The target is a bacterial protein annotated as S-adenosylmethionine tRNA ribosyltransferase, possibly a single domain of it. The binder is a 126-residue nanobody.

Target sequence: MDGGARLEQAIGELLDLRRPGTTICPSEAARRVDPAEWRELMPAARAAAGRLAAAGQVEVTQGGVVVDVATARGPVRIRRPEG

Starting nanobody: EVQLVESGGGLVQPGGSLRLSCAASGFNFAYSHMYWVRQAPGKGLEWVATILWFTGATYYVDSVKGRFTISRDNAKKSLYLQMNSLRAEDTAVYYCARADYGDGEESYRKPYIDYRGQGTLVTVSS

Predicted starting complex, target first:
Amino acid sequence: MDGGARLEQAIGELLDLRRPGTTICPSEAARRVDPAEWRELMPAARAAAGRLAAAGQVEVTQGGVVVDVATARGPVRIRRPEG
Amino acid sequence: EVQLVESGGGLVQPGGSLRLSCAASGFNFAYSHMYWVRQAPGKGLEWVATILWFTGATYYVDSVKGRFTISRDNAKKSLYLQMNSLRAEDTAVYYCARADYGDGEESYRKPYIDYRGQGTLVTVSS
């Protein structure tokens, strides 16, 4: 499994464990994949969140507002899509 | 309103197979963990199987592992239970369910059912 696919899997595993309406940050997925070097994974984790969002599997937010992770500046959150 | 409608139950001999279906509406089916639970005559409600919304990971009560398969079709808003190698102790009313749940893996096996359908009767008898 390549690093991007592992990060997508990590995001999904974390969201399966969370109540509806809660969020995770990309660093939680990165830490799940590599606790020692997770900072190096941050760009890949943001990209993984973006691919999942483009597929309709998650939402990426800032301040509770859905954003496009490719153009957003600053920290983002990832959540289960709201219907 | 949340609606869950089970079908596919019936009378079957031991060793036989049945496929249960559940039609869901009124909630975000694709983003909900889904459950099968059952109630045998004179018994309480027993959790049978769970399928998660994101990964699709599945969990089963030990008595049905290897014999039952839970699956979902999000496009059709449908949940299924394939039941093979049926035994007399599988006789029960089967319910499709959604649960209110807390964090963590314990909720996969002990759901706090908030909605269930009317049920479909499965009778396994020779």

The site on the target combines a helical stretch around G12 to L17, the following loop with R19, a patch from L52 to V58, and the tail from R80 to G83. The nanobody meets it with all three binding loops, CDR1, CDR2 and CDR3. Numbering runs sequentially along each chain, without an antibody scheme.

All structures and binding effects here are computed rather than measured. Each design is compared with the baseline, the best design so far.

## Y108F

Does the Y108F design hold the target more tightly?

It is predicted to. Both rings at this CDR3 position rest against target L17, suggesting that the hydroxyl is unnecessary beside a nonpolar leucine. Binder W53 also gains contact with target L15, and binder D103 with target R19. Y108F joins the baseline.

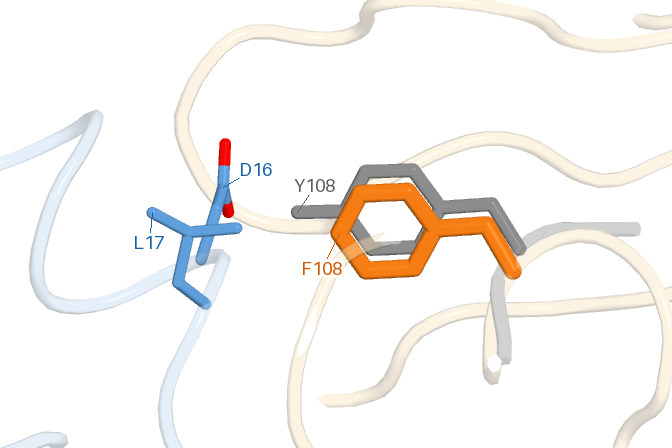
Y108F beside target D16 and L17, with the old side chain gray, the new one orange and target residues blue. The close-ups each come from a single predicted structure, whose polar contacts are dashed; some don't hold up in repeat predictions, and the text doesn't count them.

## H33S

Is it true that H33S binds more poorly than the baseline?

Yes, its predicted binding is far poorer. In CDR1, H33 lies against target D16 and hydrogen-bonds to its backbone. Serine may be too short to do the same, though this design yields no reliable pose to check.

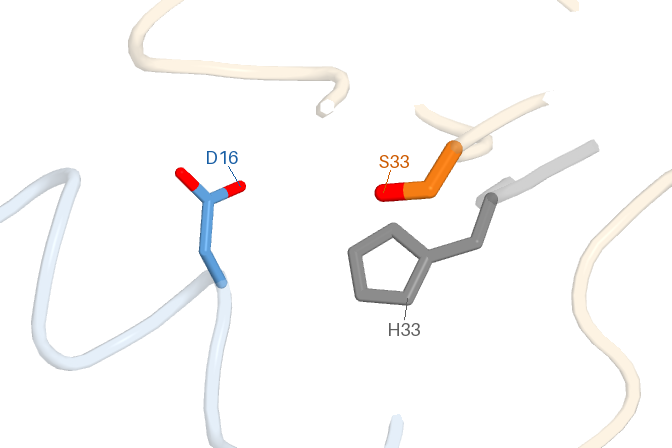
H33S beside target D16.

## D103E

Does D103E improve binding?

No, computed binding is about the same, so D103 stays. This CDR3 aspartate makes a salt bridge with target R19 and a hydrogen bond to its backbone. The longer glutamate only leans on R19, so keeping the charge nearby may be enough.

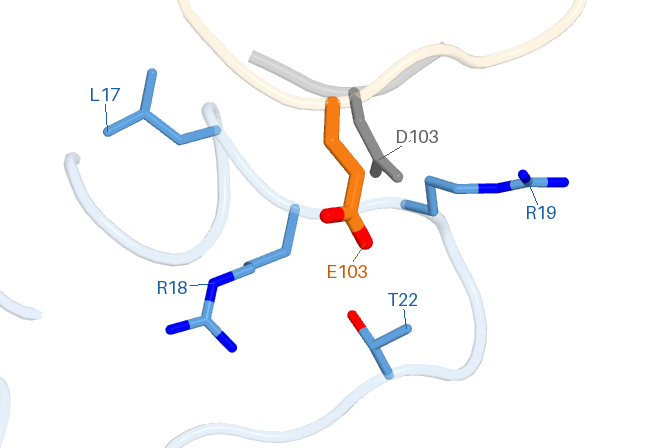
D103E among target L17, R18, R19 and T22.

## T55I

Is T55I beneficial, detrimental or neutral?

It is predicted to be strongly detrimental. Isoleucine in CDR2 keeps the backbone hydrogen bond to target D16 and adds contact with target Q9 and G12. It lacks threonine's hydroxyl, however, and the extra packing apparently cannot replace that group's bond to D16.

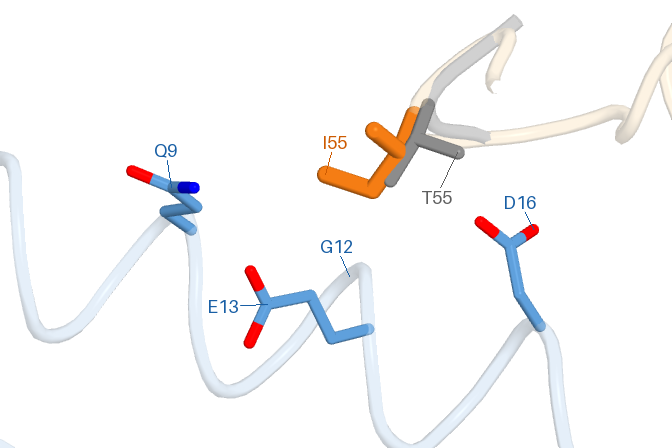
T55I against target Q9, G12, E13 and D16.

## F54Q

Would F54Q count as an affinity-maturing swap?

No, modelled affinity erodes sharply. F54 in CDR2 sits against target G12 and L52, where glycine's lack of a side chain probably leaves room for a ring. Polar glutamine seems ill suited to that surface, although its placement is uncertain.

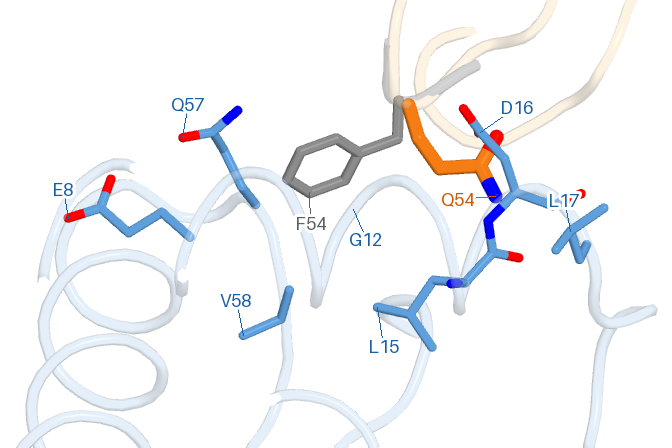
F54Q laid onto the baseline pose, near target G12, L15, D16 and V58.

## W53I

Does the W53I design gain or lose affinity?

It loses a great deal of predicted affinity. The broad tryptophan in CDR2 spans target L15, R80 and P81, linking helix and tail. Isoleucine is hydrophobic too but may be too small, and no dependable structure emerges for it.

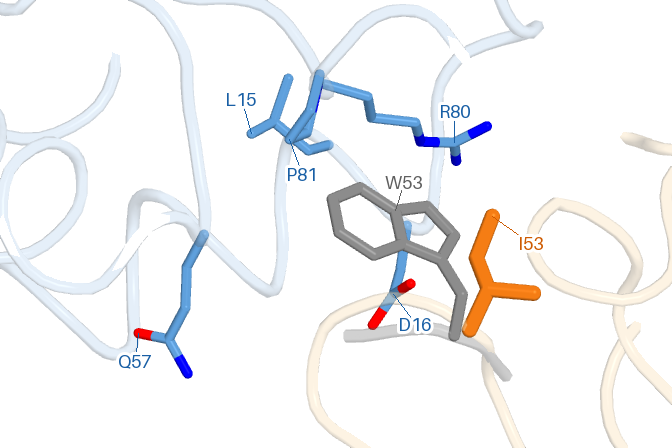
W53I near target L15, R80 and P81.

## F54T

Does F54T tighten the nanobody's grip?

Seemingly not; the modelled grip loosens greatly, and the binding arrangement is unresolved. Like glutamine, threonine probably cannot replace the flat, nonpolar face that phenylalanine offers target G12 and L52.

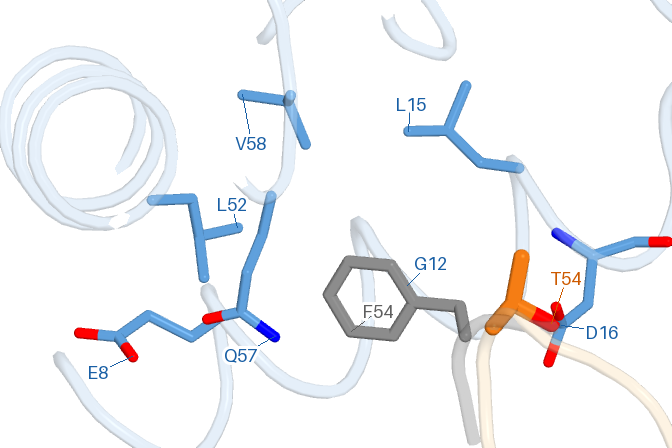
F54T laid onto the baseline pose, near target G12, D16, L52 and V58.

## H33R

Is a colleague justified in expecting H33R to weaken binding?

Yes, computed binding is far weaker. Arginine still hydrogen-bonds to the backbone of target D16 but no longer packs against that residue. Although binder W53 gains a backbone bond to D16, binder W53, D103 and G104 lose contacts with target P81, R19 and L17, respectively. The long side chain may unsettle the neighboring loops.

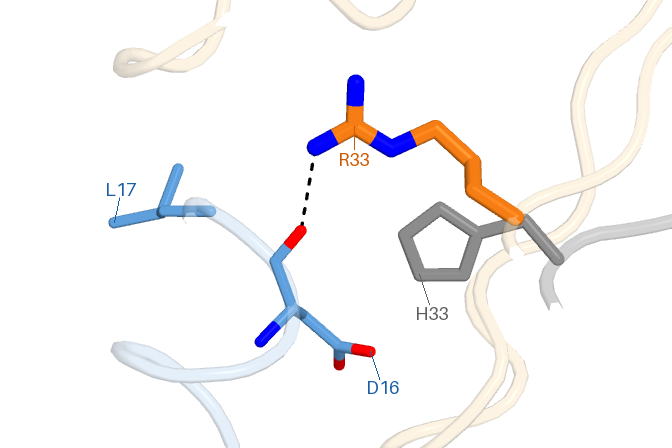
H33R beside target D16 and L17.

## T55H

Does T55H represent an improvement?

No, the prediction is a large regression. Histidine hydrogen-bonds to the backbone of target Q9 and E13, but gives up the side-chain bond and packing with target D16. Isoleucine loses that same bond, which points to its importance.

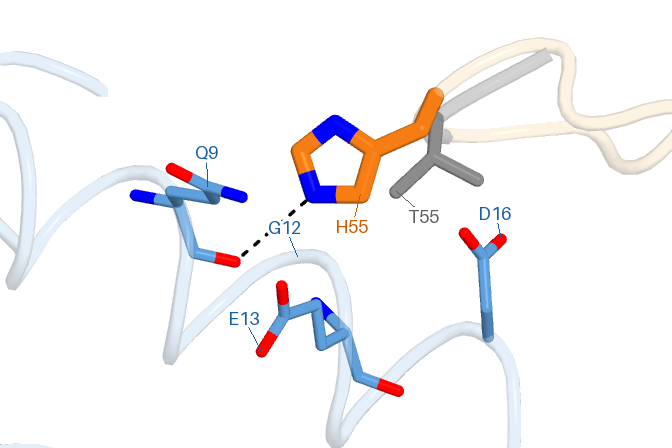
T55H against target Q9, G12, E13 and D16.

## G104F

Which describes G104F: beneficial, detrimental or neutral?

Detrimental, by prediction. G104 in CDR3 makes a backbone-to-backbone hydrogen bond with target L17, whereas phenylalanine only grazes that residue. Glycine's small size and flexibility probably let the two chains approach closely.

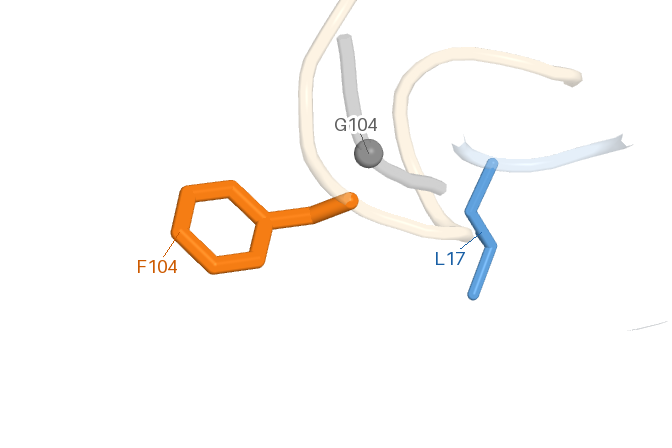
G104F beside target L17.

## Y31F and Y101D

Do Y31F and Y101D together mature affinity?

Yes, expected affinity rises, and both join the baseline. In CDR1, F31 loses tyrosine's hydrogen bond to the backbone of target G56, but keeps its backbone bond to target R80 and its packing against R80 and P81. In CDR3, Y101 rests on target R19, while D101 only brushes target R19, P20 and R80. A negative charge may suit those arginines, but neither swap is tested alone, so neither can take the credit.

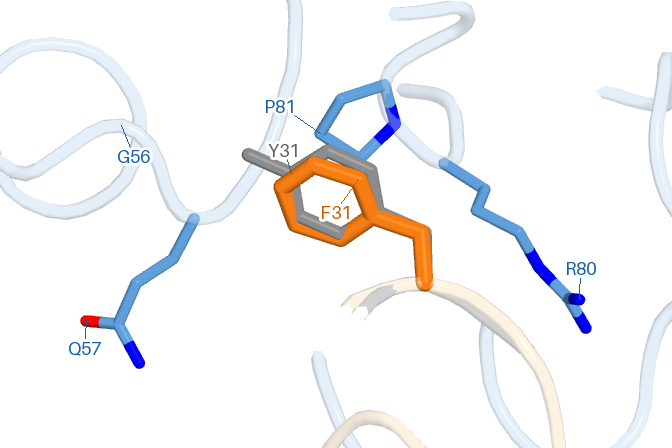
Y31F near target G56, Q57, R80 and P81.

## H33W

Does H33W gain or lose affinity against this baseline?

It loses heavily in the prediction and gives no trustworthy pose. Tryptophan may be too bulky for histidine's place against target D16. Taken with serine and arginine, it suggests that this position needs a particular size as well as a hydrogen-bond donor.

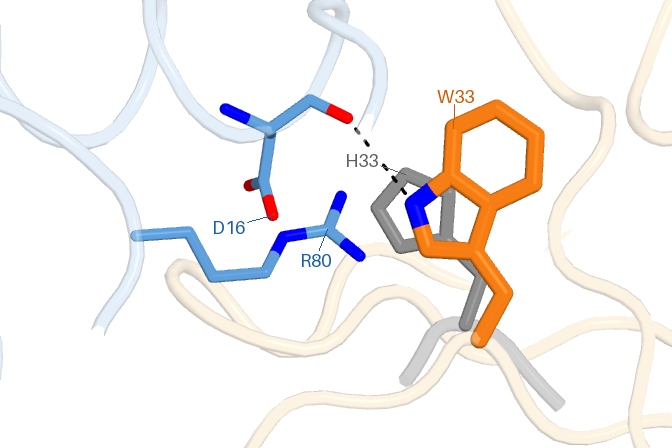
H33W near target D16 and R80.

## A30R

Does the A30R design hold on more tightly?

Seemingly yes; predicted binding improves, and R30 joins the baseline. Alanine at this CDR1 position has no steady target contact, while arginine just reaches target A55, G56 and Q57. Binder N28 also settles against target G83. That may help, but such light contacts do not clearly explain the gain.

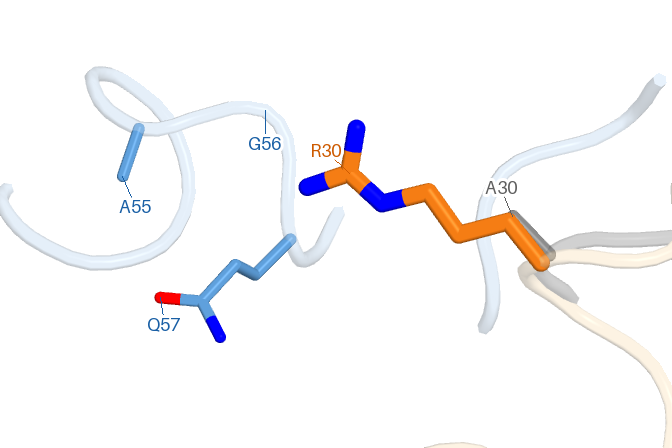
A30R near target A55, G56 and Q57.

## W53M

Is it true that W53M binds more poorly than the baseline?

Yes, far more poorly, as modelled. Methionine reaches target L15 and R80 but misses P81, and binder F31 stops packing against R80. New contacts from binder F31 and F54 to target Q57, and from binder H33 to R80, apparently do not compensate. As with isoleucine, the likely loss is tryptophan's breadth.

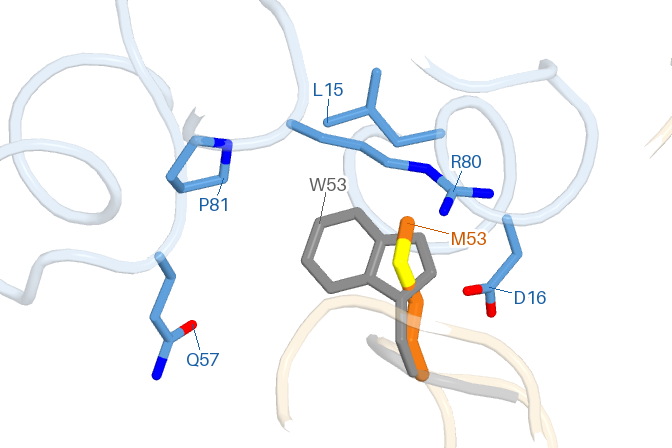
W53M near target L15, Q57, R80 and P81.

## L52F and D101G

Do the binder swaps L52F and D101G improve binding?

No, predicted binding falls steeply. In CDR2, F52 keeps leucine's contact with target D16 and adds target L17. D101 forms a salt bridge with target R80 in the current baseline, and glycine removes it. Binder W53 also loses target L15, and binder F108 loses target D16 and L17. Crowding by the ring, the missing charge or both could be responsible.

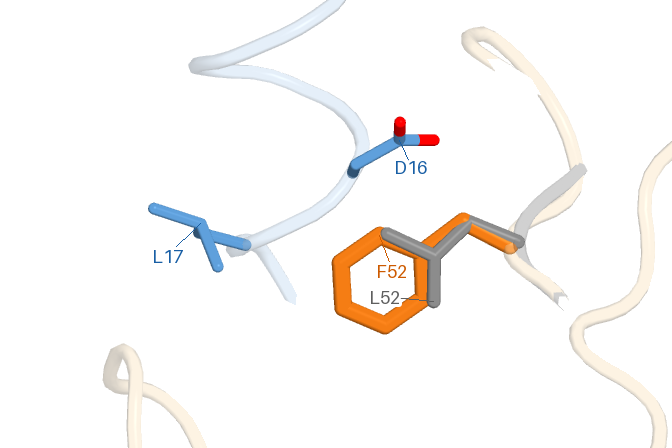
L52F beside target D16 and L17.

## F31M

Is F31M beneficial, detrimental or neutral?

Its computed effect is detrimental. Methionine keeps the backbone bond to target R80 and the packing against R80 and P81, so its own contacts do not explain the drop. Binder N28 does lose target G83, and a rigid ring may hold this edge better.

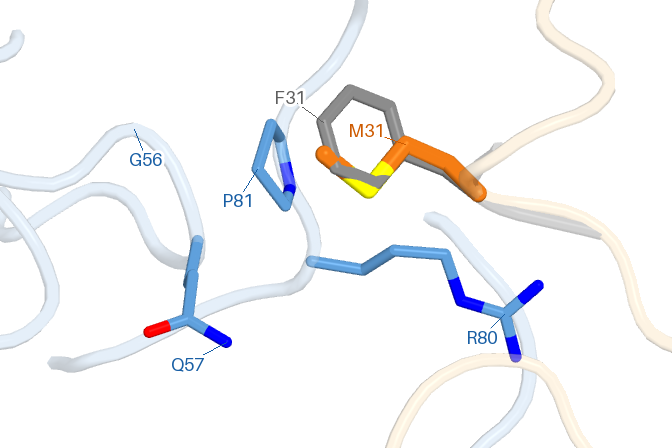
F31M near target G56, Q57, R80 and P81.

## What this target wants

The best design carries A30R, Y31F, Y101D and Y108F. Its predicted binding is far better than the start's, and its interface is modelled with confidence.

Final nanobody: EVQLVESGGGLVQPGGSLRLSCAASGFNFRFSHMYWVRQAPGKGLEWVATILWFTGATYYVDSVKGRFTISRDNAKKSLYLQMNSLRAEDTAVYYCARADDGDGEESFRKPYIDYRGQGTLVTVSS

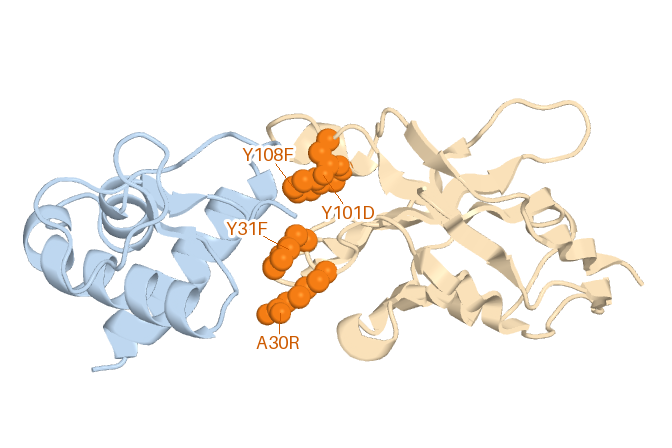
The final complex, with the target pale blue, the binder pale orange and side chains that differ from the start as orange spheres.

The predictions favor a binder that surrounds target D16 with closely fitted polar groups: histidine at binder position 33, threonine at 55 and the CDR2 backbone. Beside these they favor aromatic rings, with binder W53 spanning target L15, R80 and P81, and binder F54 covering target G12, L52 and V58. Phenylalanine also suits binder position 108, against target L17, and position 31, against the target's tail.

In CDR3, the predictions favor glycine at 104 for a close backbone approach, and accept either acidic residue at 103, near target R19. At the rim they favor arginine at binder position 30. Binder D101 pairs with target R80, though its separate contribution is unknown.

The swaps to avoid, on these predictions, are those that replace the CDR2 aromatics with smaller side chains, resize H33, add bulk at G104 or trade the T55 hydroxyl for contacts elsewhere.